Q: The target is the mini-circle protein from Actinomycetes.

Target sequence: MATRDRRRDTPPPRTGGSEAETLRGFLDYLRTSVAAKVEGAPEPEVRTAAVRSGTNLLGLLHHLTYVERAIFLGDQVTDWQATFSAAPTDSVAEVVARYRTAVESANTVLDRCTDLAAPLPRPEAGSGLGKPAPSVRWALAHMIEETGRHAGHADILRELIDGSTGR

Starting minibinder: SREFEQYSKQLAAQLERARAEAEANGGNPSPEQRQLIEQLERALRVASDLDGLPGMYDEEDRRKARRIAQEAIRAFHRSQ

This is the structural model for those sequences.
Amino acid sequence: MATRDRRRDTPPPRTGGSEAETLRGFLDYLRTSVAAKVEGAPEPEVRTAAVRSGTNLLGLLHHLTYVERAIFLGDQVTDWQATFSAAPTDSVAEVVARYRTAVESANTVLDRCTDLAAPLPRPEAGSGLGKPAPSVRWALAHMIEETGRHAGHADILRELIDGSTGR
Amino acid sequence: SREFEQYSKQLAAQLERARAEAEANGGNPSPEQRQLIEQLERALRVASDLDGLPGMYDEEDRRKARRIAQEAIRAFHRSQ
């Protein structure tokens, strides 16, 4: 009866944690924040472009689902631009659930990692370049950067939709 | 970068056309059609990674990826 739910509503403690605990804590904090912004947003605005780039709030979470899978599981993505849009038939609940499932799978991988300098223990994708998996440290830092950047985008898009500035 | 975003879009369109041509040919692609489709699929995966995960790849990787994309594009044109 293992639970992989590492949702976190606050940043990790500033002292006393290992490097891994601290990096995972910041990532979990960001994952929780971005999912909450999407889950609470109304239709149809959640999937409607609010800015000239065509960026929409649901699409950000849809895209992050693919990034989680690609980085931690080695999944292949053939068209990254397309990932910024959920299918018209996808509900918000389905996209949020797929994101949370991808996060649980990523955490299962991370739970087996003891050395941040070691490559992630994932199968190599058939990319054609034969690159090894990234280090655990690199993957955590990248996911913090990307999830944080998109959480900031989500904050702004959510404010545009319904004025929400606080969760 | 924009370079691999552009390759990805072009390769995706060419792959769609190659698949449609194979389907019109009775749904049984020739060995040459299968090879082209496979080549386009690999090139698209590589270009897409460089577009979506650029930090994983150095300049040598980018040069290899560029060659792979260009070769697939030329192969598609030869098939037309």

All structures and binding changes here are a model's predictions, not measurements.

The first step changes the binder's glycine 52 to tyrosine in helix 2 and tyrosine 57 to glutamate in the following loop. What happens?

A: Binding is predicted to diminish sharply. Gly52 only grazes the target's Trp80, while Tyr57 rests against its Leu129 and Lys131. The variant cannot be placed reliably, so either added bulk at 52 or the lost ring at 57 could be responsible.

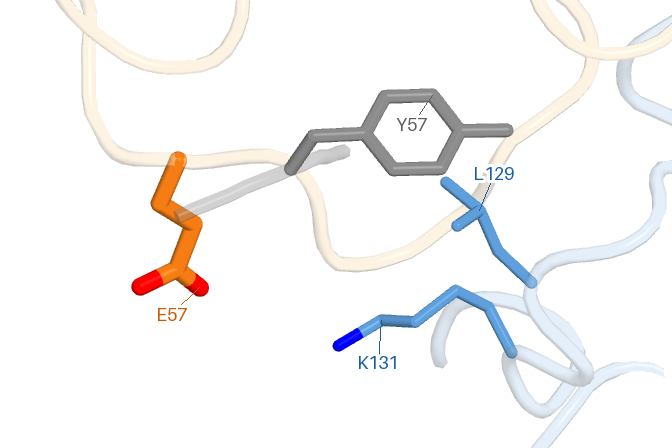
Tyrosine 57 to glutamate, overlaid on the starting pose near Leu129 and Lys131, with the old side chain gray, the new one orange and target residues blue. In every panel, a dashed line is a polar contact in that particular model; only those that persist from model to model count as bonds in the text.

Q: What about serine 48 to arginine and aspartate 49 to alanine, in helix 2?

A: The pair ranks worse than the template, still the starting design. Ser48 hydrogen-bonds to the target's backbone at Val77 and Thr78, and through its own backbone to Trp80; Asp49 makes little contact. Arginine may fit poorly there, but no dependable pose shows it.

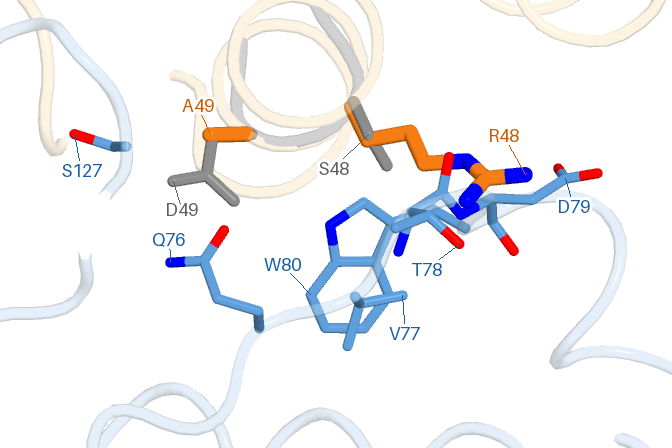
Serine 48 to arginine and aspartate 49 to alanine, overlaid on the template pose near target residues Gln76 to Trp80.

Q: And glycine 55 to alanine in the loop, with alanine 65 to leucine in helix 3?

A: This is expected to hurt badly. The original residues just brush the target's Trp138 and Leu129, respectively, and the variant's placement is uncertain. The contacts don't explain the drop.

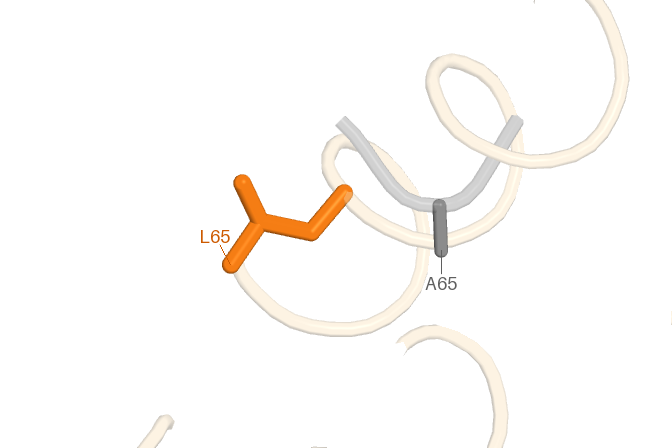
Alanine 65 to leucine, overlaid on the template pose, with no target residue close enough to draw.

Q: How does glutamate 5 to tyrosine, in helix 1, fare?

A: It is predicted to improve binding, and this design becomes the template. Glu5 hardly reaches the target's Gln81, whereas Tyr5 lies against it. The ring probably offers the glutamine a broader surface.

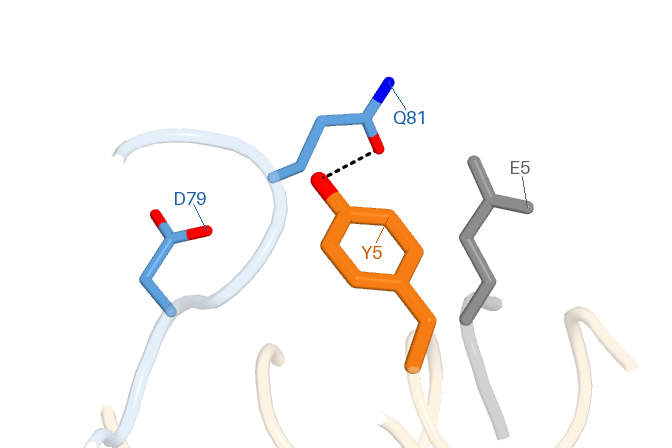
Glutamate 5 to tyrosine, beside the target's Asp79 and Gln81.

Q: What comes of arginine 45 to asparagine and serine 48 to tyrosine, in helix 2?

A: The variant is predicted to bind more weakly. Asn45 keeps little of arginine's contact with the target's Gln76. Tyr48 meets the target's Thr78 and Asp79 but loses the backbone hydrogen bond to Trp80, and the binder's Leu44 leaves Thr78. A bulky ring may displace the helix, though either substitution could contribute.

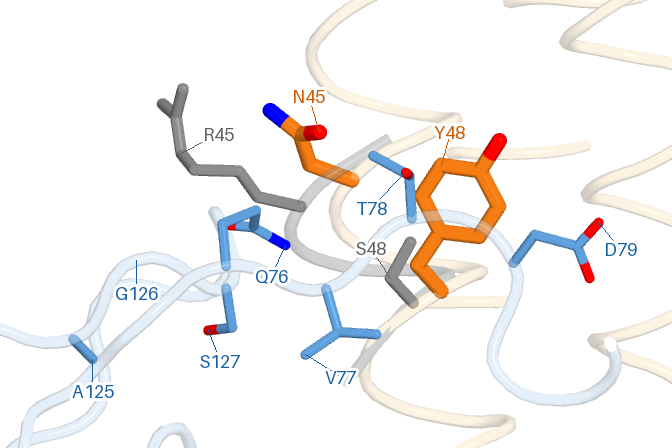
Serine 48 to tyrosine and arginine 45 to asparagine, with target residues Gln76 to Asp79 and Ala125 to Ser127.

Q: And serine 8 to tyrosine in helix 1, with leucine 53 to serine in the loop?

A: That ranks far worse. Tyr8 gains packing and a hydrogen bond with the target's Asp79, but Ser53 gives up leucine's contacts with its Ile71 and Trp80. The binder's Ser48 also loses its bond to Trp80, and Met56 its contact with the target's Pro134. Losing nonpolar packing plausibly outweighs the gain.

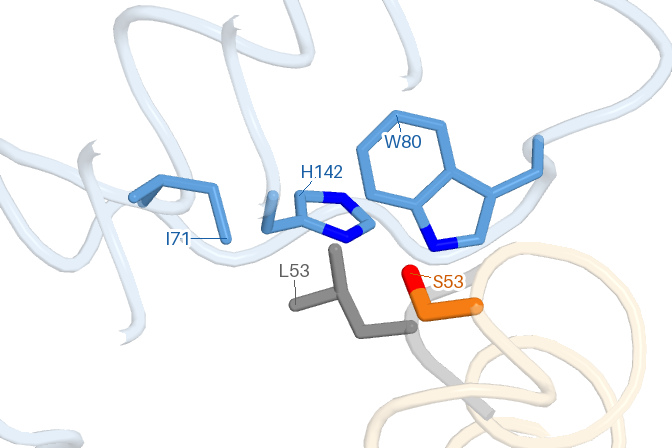
Leucine 53 to serine, among the target's Ile71, Trp80 and His142.

Q: What does aspartate 51 to glutamine do in helix 2?

A: It is predicted to impair binding. Asp51 lightly touches the target's Trp80, and Gln51 has no lasting contact. The binder's Ser48 gains a hydrogen bond to the Trp80 backbone, while Leu53 slips off the target's Ile71, so the effect may be indirect.

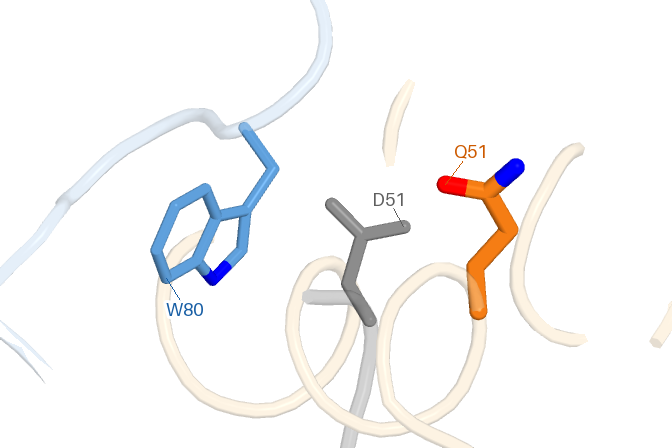
Aspartate 51 to glutamine, near the target's Trp80.

Q: How about arginine 42 to threonine in helix 2 and isoleucine 68 to methionine in helix 3?

A: Predicted binding is about the same, and the template stays. Thr42 lacks arginine's hydrogen bond to the target's Gly128 backbone, and Met68, like isoleucine, only skims that target loop. The bond may be dispensable, unless methionine compensates.

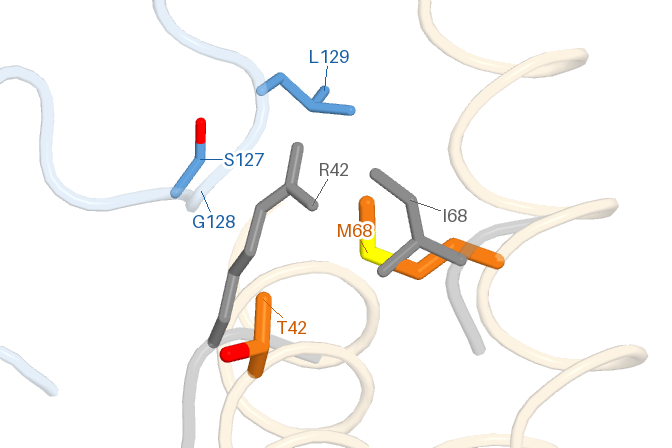
Arginine 42 to threonine and isoleucine 68 to methionine, by the target's Ser127, Gly128 and Leu129.

Q: And serine 48 to aspartate, with lysine 64 to glycine in helix 3?

A: This ranks about level with the template and is not kept. Asp48 retains the backbone hydrogen bond to the target's Trp80, though it and the binder's Leu44 no longer lean on Thr78. Gly64 loses lysine's hydrogen bond and most of its packing with the target's Leu129. Why these losses cost so little is unclear.

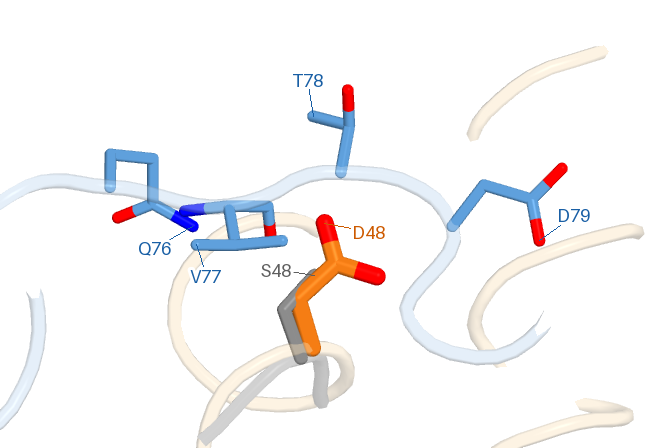
Serine 48 to aspartate, beside target residues Gln76 to Asp79.

Q: What follows from leucine 44 to threonine and arginine 45 to leucine, in helix 2?

A: Much weaker binding is predicted. In the template, Leu44 sits against the target's Thr78 and Arg45 against its Gln76. Disturbing both may loosen the hold on that loop, but the variant has no reliable pose, and the two effects cannot be separated here.

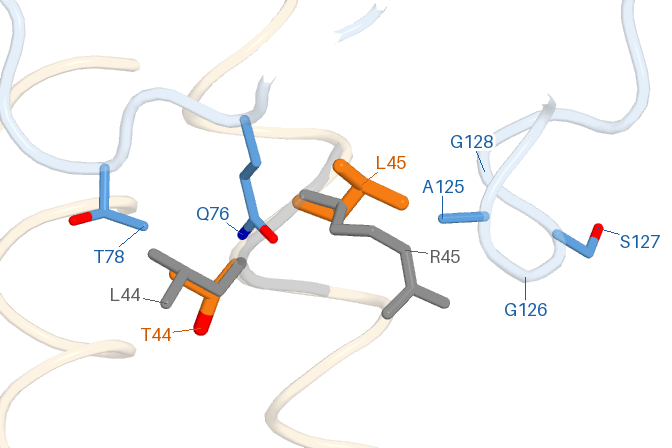
Arginine 45 to leucine and leucine 44 to threonine, overlaid on the template pose near the target's Gln76, Thr78 and Ala125 to Gly128.

Q: What about aspartate 49 to glutamate and glycine 55 to aspartate?

A: Together they are predicted to boost binding, and both enter the template. Asp49 has no steady contact, while the longer Glu49 just reaches the target's Gly126. Asp55 settles against the target's Trp138, which glycine only grazes. That added surface may explain the gain, though neither substitution is isolated.

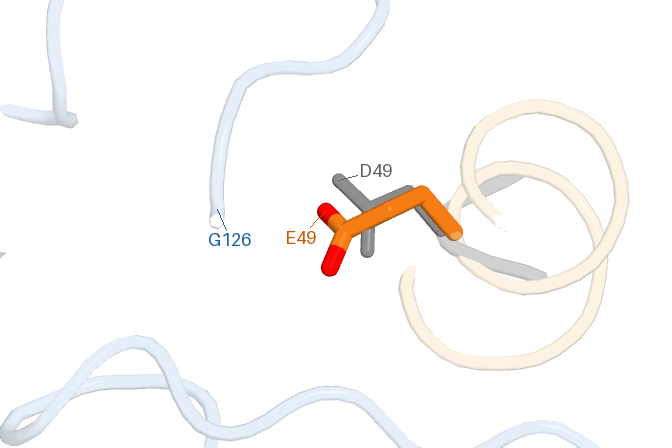
Aspartate 49 to glutamate, near the target's Gly126.

Q: And tyrosine 5 to phenylalanine, with aspartate 61 to leucine in helix 3?

A: This step is expected to hurt greatly, and it yields no trustworthy pose. Phe5 removes the hydroxyl from the ring that meets the target's Gln81. Asp61 contacts the target's Leu129 and forms a salt bridge with its Lys131. Leucine cannot pair with that charge, a plausible but unproven cause.

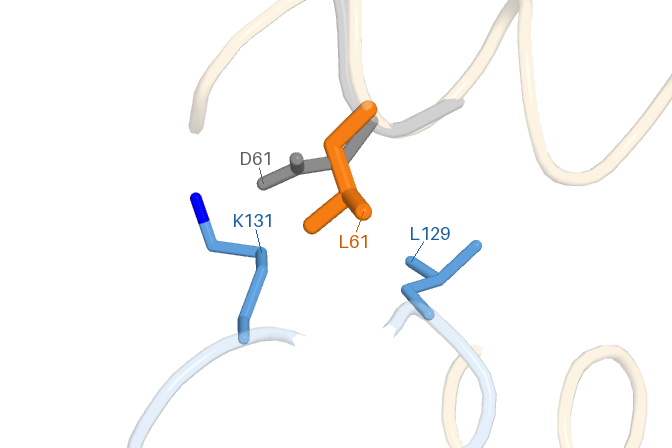
Aspartate 61 to leucine, overlaid on the template pose by the target's Leu129 and Lys131.

Q: How do tyrosine 5 to glutamine and leucine 53 to histidine fare?

A: They rank far worse. Gln5 loses the target's Gln81, and the more polar His53 keeps its Trp80 but not Ile71. The binder's Leu44 and Arg45 gain contacts along target residues Val77 to Asp79, yet Ser48 loses its hydrogen bonds to Thr78 and Trp80. Helix 2 seems to sit less favorably.

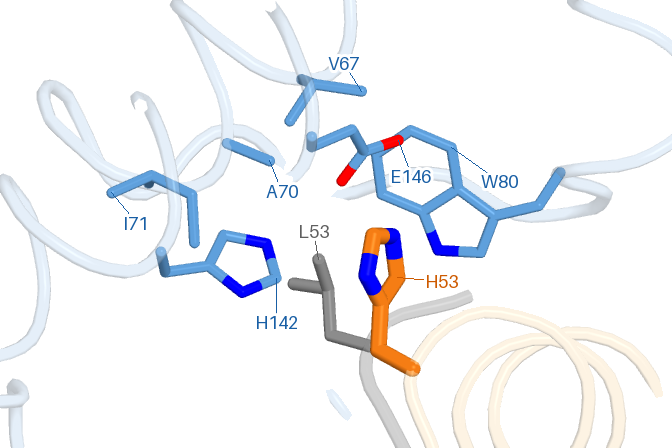
Leucine 53 to histidine, with target residues including Ala70, Ile71, Trp80 and His142.

Q: What does arginine 45 to histidine do alone?

A: It leaves predicted binding essentially unchanged, so Arg45 stays. His45 preserves the contact with the target's Gln76 and adds a hydrogen bond to its Gly128 backbone. Arginine's charge appears unnecessary here.

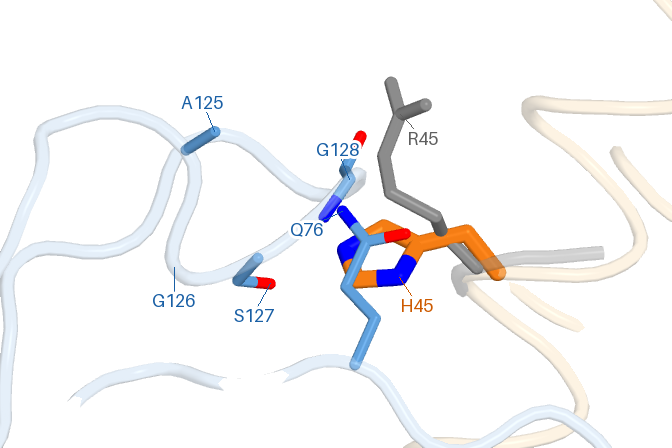
Arginine 45 to histidine, near the target's Gln76 and Ala125 to Gly128.

Q: And arginine 45 to leucine with tyrosine 57 to phenylalanine?

A: The variant is predicted to bind more tightly and becomes the template. Leu45 touches the target's Gly128 as well as Gln76, and Phe57 keeps tyrosine's contacts with its Leu129 and Lys131. The binder's Glu49 and Asp51 gain hydrogen bonds to the target's Gly128 backbone and Gln81, respectively, while Ser48 loses its bond to Trp80 and Leu53 its contact with Ile71. Either substitution could drive the gain, but Leu45 is evidently tolerated, casting suspicion on Thr44 in the earlier pairing.

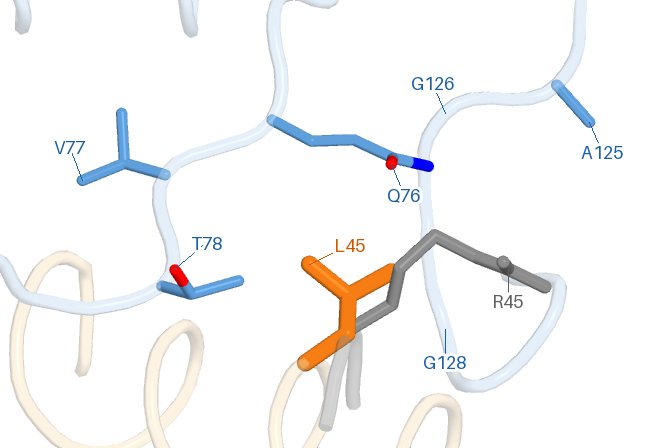
Arginine 45 to leucine, with target residues including Gln76, Thr78 and Gly128.

Q: What about valine 46 to asparagine and glutamate 49 to serine, in helix 2?

A: They are predicted to impair binding severely. Val46 lies against the target's Gly128 and Leu129, while Glu49 meets its Ser127 and bonds to the Gly128 backbone. Polar asparagine and short serine may let go of that loop, though the variant's pose is too uncertain to tell.

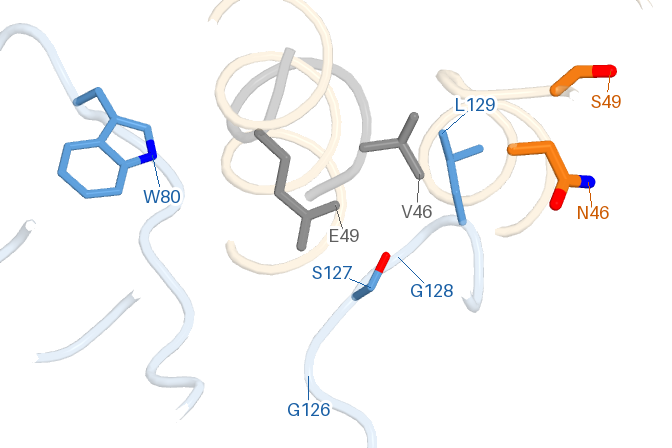
Glutamate 49 to serine and valine 46 to asparagine, overlaid on the template pose near the target's Trp80 and Gly126 to Leu129.

Q: Which design ranks best overall?

A: The template carrying Tyr5, Leu45, Glu49, Asp55 and Phe57. It ranks far better than the start, and its interface is predicted with confidence.

Final sequence: SREFYQYSKQLAAQLERARAEAEANGGNPSPEQRQLIEQLERALLVASELDGLPDMFDEEDRRKARRIAQEAIRAFHRSQ

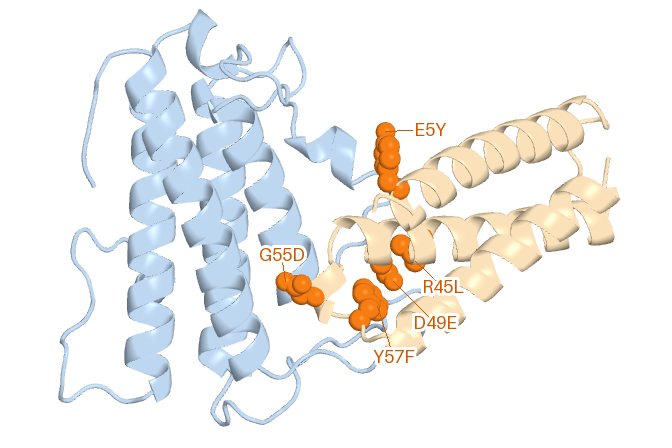
The final complex, with the target pale blue, the binder pale orange and side chains that differ from the start as orange spheres.

Q: What does this target want from a binder?

A: The predictions favor a helix 2 that engages two target loops. Along the target's Gln76 to Gln81, that means leucines at binder positions 44 and 45, a small polar residue at 48 and aspartate at 51, supported by tyrosine at 5 and nonpolar Leu53 on the target's Trp80. Along its Ser127 to Lys131, they favor valine at 46, glutamate at 49, an aromatic ring at 57 and aspartate at 61 for the salt bridge. The binder's Asp55 and Met56 cover the target's Trp138, although Asp55 sits near the like charge of its Glu145.

The predictions disfavor glutamine at 51 and designs with bulky residues at 48 or 52, polar ones at 44, 46 or 53, glutamate at 57 or leucine at 61. Most of this rests on paired substitutions; only tyrosine at 5 is predicted to help in a step of its own.